Client: The target is the ATP-binding protein of an energy-coupling factor ABC transporter from Micrococcaceae: MPTVAEDIDLSLRRAAAVEGSALSGEQRLERIRELLRERGLEHLENQSVFTLSGGEKQLAALTSVLAARPQILLLDEPTTLLDLRNRARLLKHLESLDQMLVLSTHDLDLAASCDEAVIIHDGRLLAQGDAGQLVQQYRTWCAEGFPNEGASEDPDSSGGAHGR
The starting design is a 79-residue minibinder: MRIFSLELPEEFAEFLKGKKFLNVIRLKSDEKLSEEEKERLFKKAIKLFVKRKMKEKGLSGDGVDEYFEELEIFVFEFR

Predicted starting complex, target first:
Amino acid sequence: MPTVAEDIDLSLRRAAAVEGSALSGEQRLERIRELLRERGLEHLENQSVFTLSGGEKQLAALTSVLAARPQILLLDEPTTLLDLRNRARLLKHLESLDQMLVLSTHDLDLAASCDEAVIIHDGRLLAQGDAGQLVQQYRTWCAEGFPNEGASEDPDSSGGAHGR
Amino acid sequence: MRIFSLELPEEFAEFLKGKKFLNVIRLKSDEKLSEEEKERLFKKAIKLFVKRKMKEKGLSGDGVDEYFEELEIFVFEFR
């Protein structure tokens, strides 16, 4: 049963193996403590991952992934199971990151806060572009119906005449 | 929450510079996607974004499709 620190250490050791540059055990512990401190999780260092609250589990999991210093993070439905308090904590954390984030979400306020978006329906691209505009388009489709799946009719052709 | 990551060559990653979020909105009509299908959709979304940015800068985007066919996505799950 790993502690939070042990889980993060696995990610650090994975990253070191890929980079070919190993940190000593003492250096890794210092890095783990820094990562936890940055996220307000230092009190959880020696706690079992199985005893964490839902919000704590998500922040610890994010911390563990970030220890590997990924270029791009892909988050699948990051807010769906969160109450308002934990949603706010997660979003504040995500806003502080300098990695590119790719989200899959039905949380339309979160989606509208993104730079750009794609809308995929039944495995097909329906639209892509500015996230705010696409969220408005999505709301309209929810109220009035989605485009047909006809292969000869591309939703981008009807929307592309306006530019920007 | 499920977390994935991927690594891109520097020439593709450069087009992501300054972008914080790229949203993939999955419609409810097909709620049960396999993990492989979700990974494919993430790769497709990123590929389309890269091609769009290259087109905006006057670049051809040649080779992008082949790269994304072989791209590996690393999945992190925390239970």
Where does it sit?

Consultant: Its first strand pairs with target residues I72 to D76. Its second runs between the target strands carrying L101 to T105 and E116 to I120, and its second helix lies over that sheet. The structures and binding effects here are predictions from modelled interfaces, not measurements. Each variant is compared with the reference, the best design so far.

Client: What does F21K do in the binder's second strand?

Consultant: It is expected to help. F21 lies against the target's L94, L101, L103 and C114. Lysine keeps the L101 and C114 contacts, adds a salt bridge to E95, and hydrogen-bonds with S113 and D115. A greasy stem with a charged tip probably suits this partly polar spot. This variant becomes the reference.

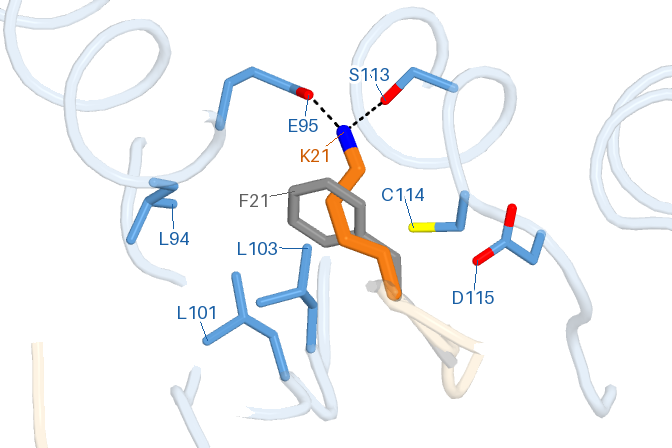
F21K near target residues E95, L101 and C114, with the old side chain gray, the new one orange and the target's residues blue. Throughout, dashed lines are the polar contacts of just the one model drawn; the text follows the consensus of the predictions, so the two can differ.

Client: And I3Y + F42T?

Consultant: The pair is expected to hurt badly, and no reliable binding arrangement emerges. The binder's I3 normally nestles among hydrophobic target residues including A61 and V65, while its F42 covers the sheet around L74 and V102. Tyrosine may crowd the first site and threonine underfill the second, but their effects can't be separated.

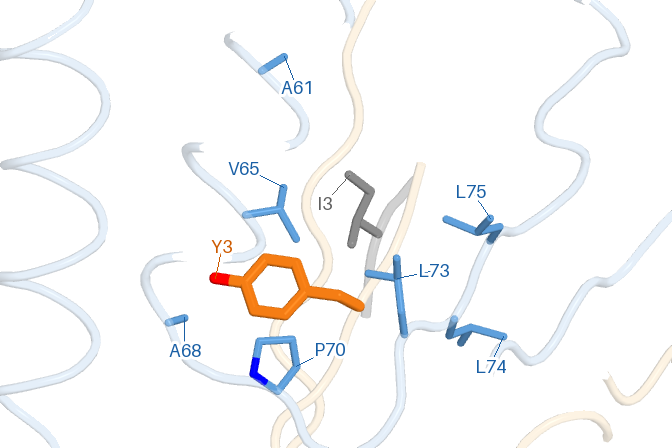
I3Y with target residues A61, V65 and L75.

Client: How about F4M + L6F + I25N?

Consultant: These too are expected to hurt greatly, leaving the binder's placement uncertain. In the reference, binder F4 rests on target L74, L6 only grazes that strand, and I25 meets target I119 and Y138. Polar asparagine in that hydrophobic position is a plausible cause, though any of the substitutions could contribute.

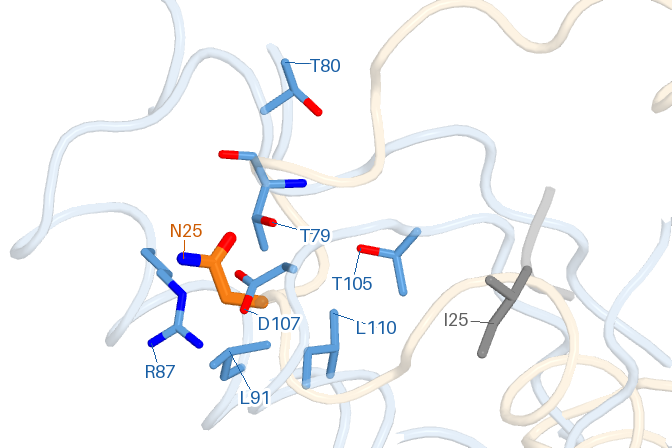
I25N, with the variant overlaid on the reference pose, beside target residues T79, T105 and D107.

Client: What about R52W, in the second helix?

Consultant: Tryptophan is expected to hurt. It touches the target's E116, Q128 and G129, but gives up arginine's hydrogen bond to the Q128 backbone, and binder K19 loses its salt bridge to E116. I infer that a positive side chain suits this acidic neighbourhood better than a large ring.

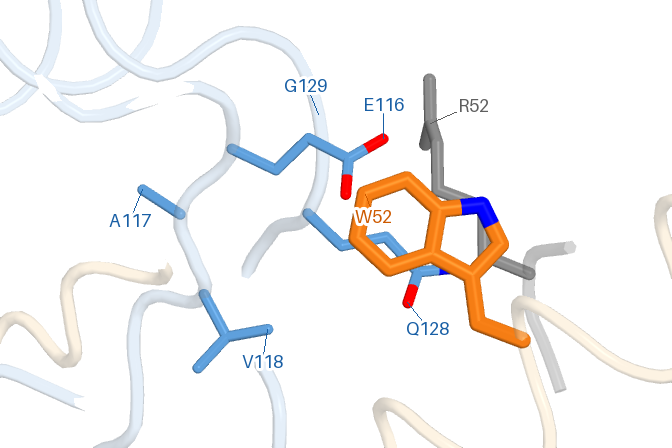
R52W with target residues E116, Q128 and G129.

Client: Suppose we take L6Y + R26V.

Consultant: That is expected to hurt a great deal. Y6 sits closer against target I72 and L74 than leucine does. But position 26 trades its backbone bond to target H106 for the V118 and I120 pairing that belongs to binder I25, and binder K20 loses hydrogen bonds to L97, L101 and D115. The second strand appears to slip out of register.

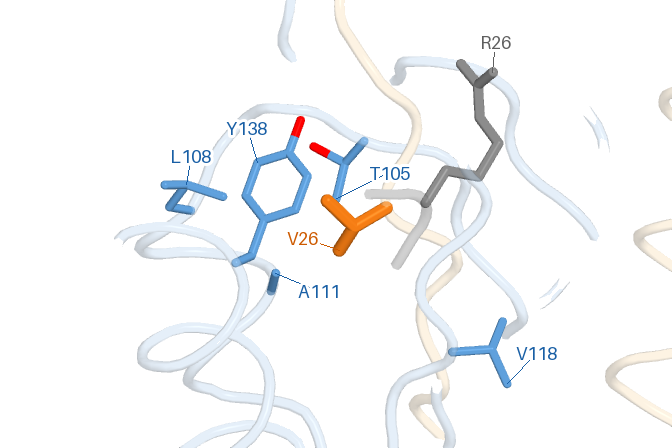
R26V, with the old binder overlaid on the new pose, near target residues T105, V118 and Y138.

Client: How does K21E + S29A + R52N fare?

Consultant: It is expected to hurt severely, with no trustworthy model of the complex. Glutamate puts a negative charge where lysine pairs with target E95, so repulsion is a reasonable guess. The other substitutions shorten side chains that touch target H106 and Q128, and they may share the blame.

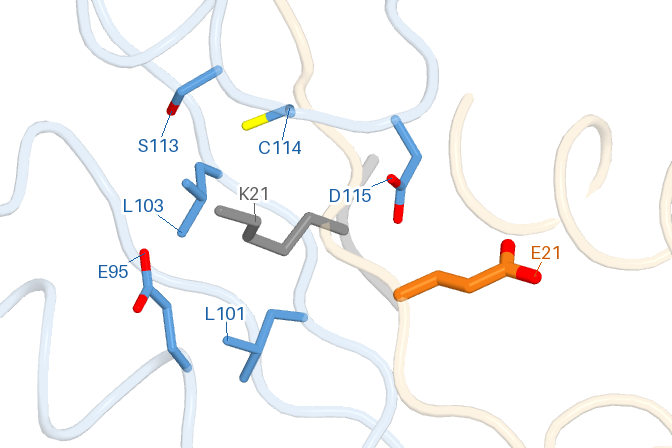
K21E with target residues E95, S113 and D115.

Client: And F4E + R79L?

Consultant: Together they are expected to hurt. E4 keeps the backbone pairing and contact with target L74, while L79 reaches V49, where arginine only brushes P2 and D7. Elsewhere, the binder's K19 loses its salt bridge to E116. A charge against hydrophobic L74 may be costly, but the contacts don't settle it.

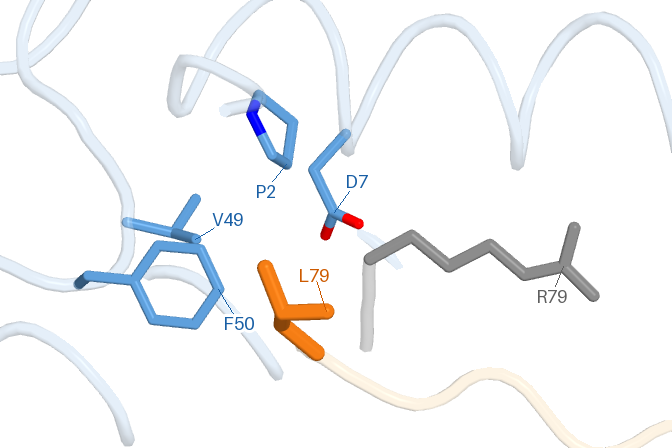
R79L with target residues P2, D7, V49 and F50.

Client: What happens with K21R + I46R + F49T?

Consultant: The combination is expected to hurt heavily, and the predictions give no dependable placement. Arginine preserves the charge at 21. At 46, though, it brings a long, charged side chain to the target's hydrophobic L74 and V102, and threonine removes the ring lying across E116 to V118. I suspect these helix substitutions, though neither is isolated.

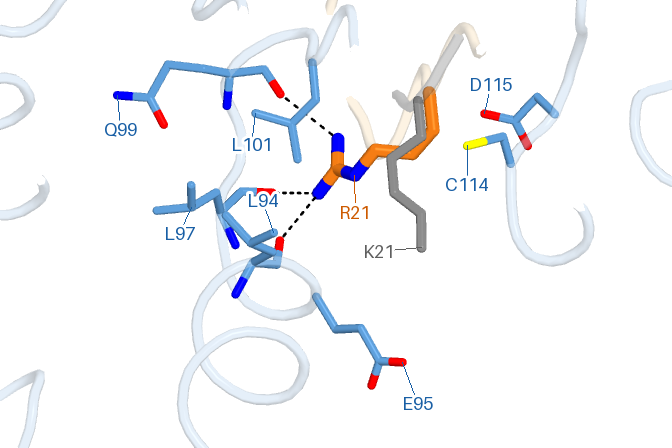
K21R with target residues E95, L101 and D115.

Client: What about L8Y, just past the first strand?

Consultant: On its own, it is expected to hurt sharply. Leucine rests against target I72 while its backbone hydrogen-bonds to Q71. With tyrosine, no convincing binding arrangement remains, which suggests this loop position cannot accommodate a bulky, polar-tipped ring.

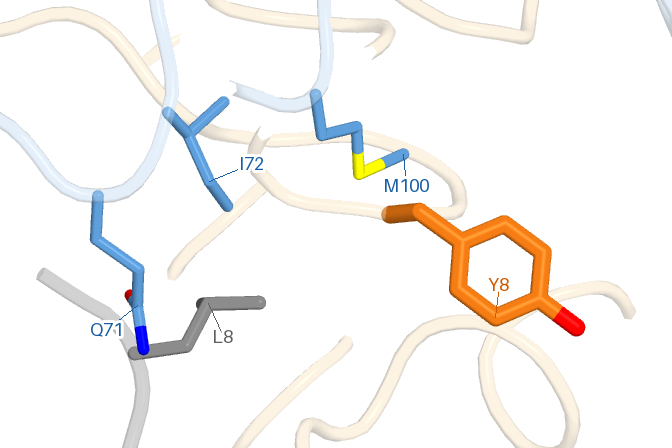
L8Y, with the variant overlaid on the reference pose, beside target residues Q71, I72 and M100.

Client: How does N23A + R52K compare?

Consultant: This pair is expected to help. A23 keeps asparagine's contacts with target A111, C114 and A117 and its backbone pairing with E116 and V118, presumably without burying a polar amide. K52 exchanges the hydrogen bond to Q128 for a salt bridge to E116, and binder V24 regains a backbone bond to target T105. Either substitution could be responsible, and both join F21K in the reference.

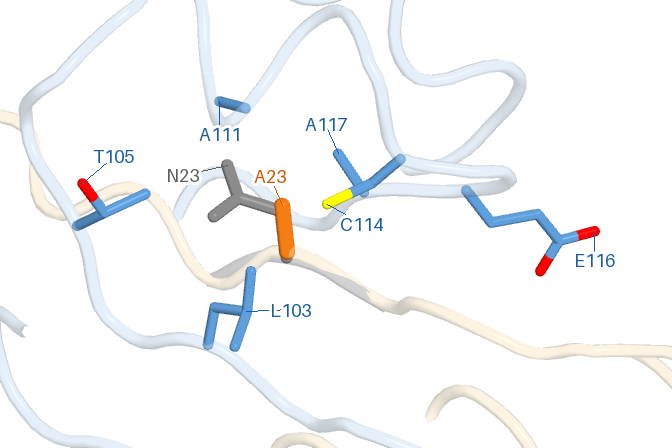
N23A with target residues A111, C114 and A117.

Client: And E7Q + L8H?

Consultant: They are expected to hurt substantially. Position 7 goes from resting on target Q71 to hardly reaching it, and H8 keeps neither leucine's bond to Q71 nor its contact with I72. The binder shifts, with I3 leaving target A61 and L6 leaving L74. Losing the leucine may loosen this whole edge.

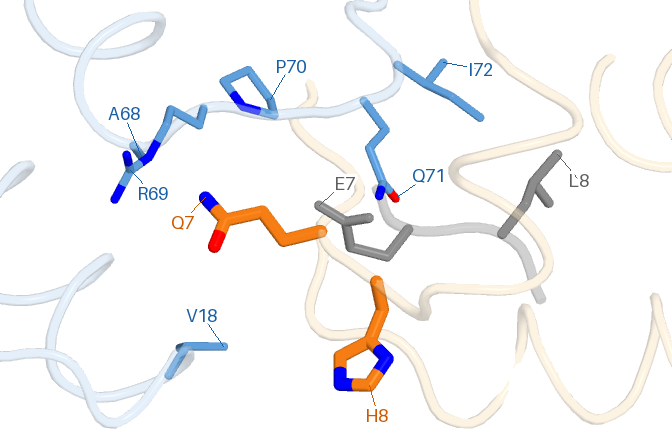
E7Q + L8H with target residues P70, Q71 and I72.

Client: What about K38H + I46L, both in the second helix?

Consultant: The variant is expected to hurt. Histidine still touches target D76 but lacks lysine's salt bridge, although binder R2 forms one instead. Position 46 moves from target L74 toward I72 and M100. Either the lost charge or the altered shape could explain the result.

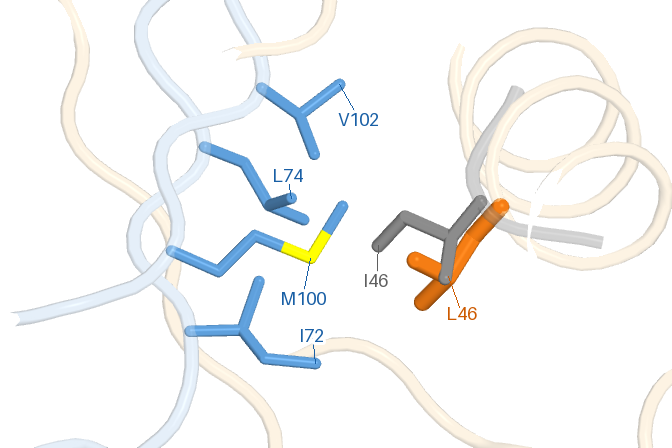
I46L with target residues I72, L74, M100 and V102.

Client: And if L8H comes with L6I?

Consultant: That is also expected to hurt badly. I6 has no consistent target contact, whereas leucine touches I72 and L74. H8 hydrogen-bonds to Q71 but no longer covers I72. The polar contact seems poor compensation for the hydrophobic ones lost.

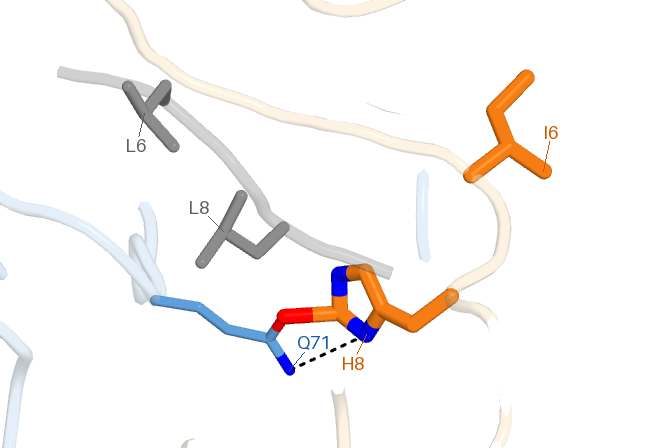
L6I + L8H, with the old binder overlaid on the new pose, near target residue Q71.

Client: What does V24Y + L27P do?

Consultant: It is expected to make little difference, so the reference stays. Y24 keeps valine's backbone bonds to target L103 and T105 and extends to I120. Proline, lacking an amide hydrogen, loses the backbone bond to I120 and most of leucine's contact around H121, L126, Y138 and F146. Binder R26 gains a salt bridge to D76, so gains and losses may cancel.

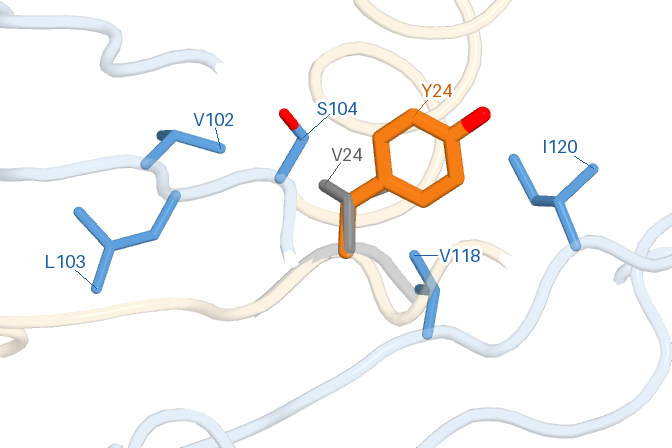
V24Y with target residues S104, V118 and I120.

Client: How about V24I + L27V + D30T?

Consultant: This set is expected to help. I24 adds target V102 to valine's contacts with S104 and V118. V27 gives up L126 and Y138 but keeps H121, F146 and the backbone bond to I120. Neither residue at 30 touches the target consistently. Better filling at 24 is a plausible explanation, though it isn't isolated. All three carry into the reference.

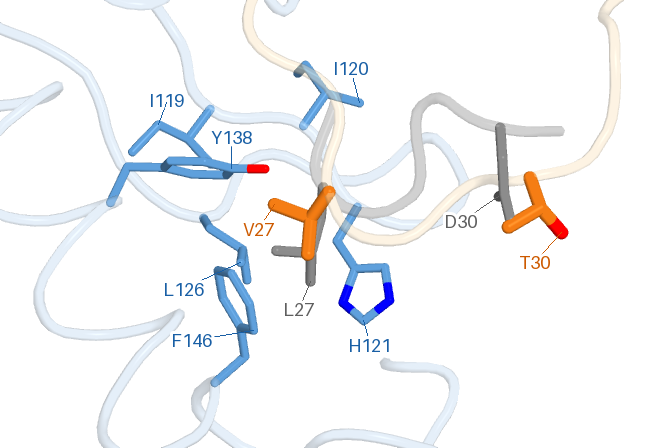
L27V + D30T with target residues I120, H121 and F146.

Client: And K21E + I25A?

Consultant: These are expected to hurt greatly, and the binder has no clear position. Glutamate again replaces the partner of target E95 with a like charge, while alanine removes most of the side chain lying against A111, I119 and Y138. Either could unsettle the second strand.

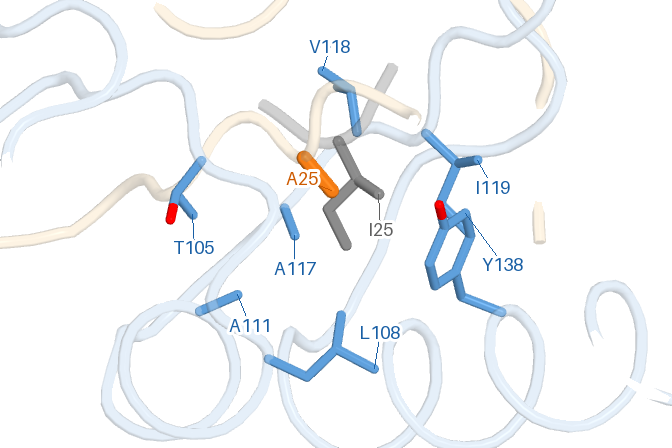
I25A with target residues A111, I119 and Y138.

Client: What about L8V + L16M + V27A?

Consultant: Those substitutions are expected to hurt. V8 keeps the backbone bond to target Q71 but misses I72, which M16 now touches along with M100. A27 loses the I120 pairing and the H121 and F146 contacts, making a backbone bond to Y138 instead. The shorter side chains probably leave gaps that methionine can't offset.

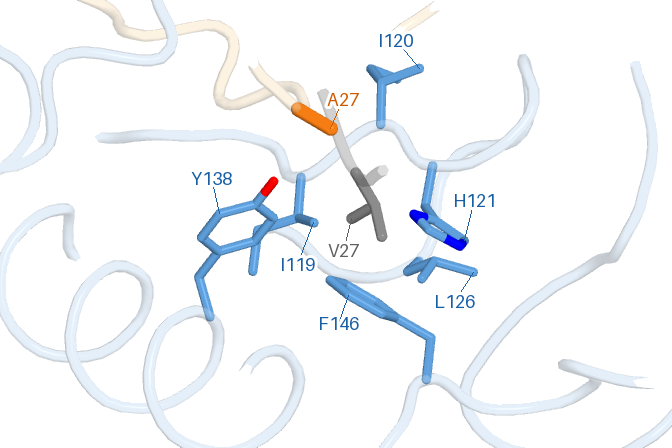
V27A with target residues I120, H121, Y138 and F146.

Client: How does S5T + I46V fare?

Consultant: It is expected to help, and becomes the reference. Threonine rests against target P70, which serine only skims, and its branched shape generally favors strands. V46 draws back from target L74 and V102, while binder R26 gains a backbone bond to Y138. The contacts explain the gain only partly, and neither substitution can claim it alone.

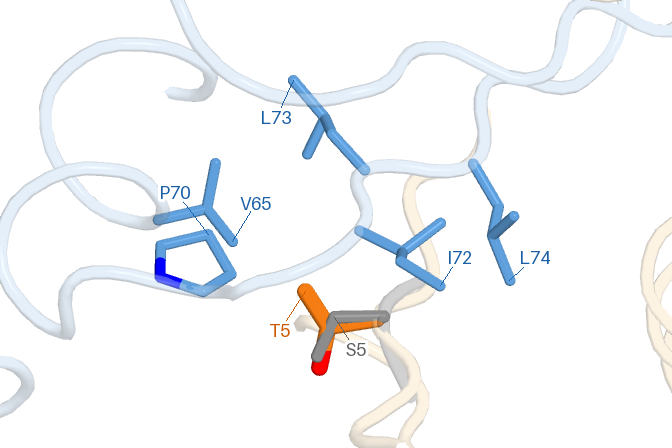
S5T with target residues P70, I72 and L74.

Client: Which design comes out best overall?

Consultant: The one with S5T + F21K + N23A + V24I + L27V + D30T + I46V + R52K. It is predicted to bind far better than the start, with a confidently modelled interface.
Its sequence is: MRIFTLELPEEFAEFLKGKKKLAIIRVKSTEKLSEEEKERLFKKAVKLFVKKKMKEKGLSGDGVDEYFEELEIFVFEFR

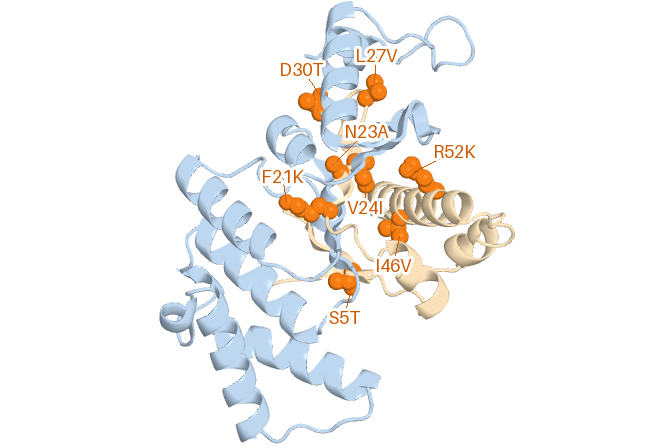
The whole final complex, with the target pale blue, the binder pale orange and the side chains that differ from the start as orange spheres.

Client: So what does this target want from a binder?

Consultant: The predictions favor two strands paired in register with the target's sheet, through binder positions 2 to 6 and 20 to 27, with hydrophobic side chains around them. The best design has I3 against target A61 and V65, F4 on L74, L8 on I72, and F42 across the sheet, with F76 and F78 covering the helix around A61. Along the second strand it has small A23 and branched I24, I25 and V27.

They also favor lysines facing the target's acids: binder 21 with E95, 38 with D76, and 52 with E116. The evidence from lone substitutions supports lysine over phenylalanine at 21, and argues against tyrosine at 8 and tryptophan at 52. More tentatively, because these come in combinations, avoid glutamate at 21, histidine or valine at 8, polar or charged replacements at 3, 4, 42 and 46, and asparagine or alanine at 25.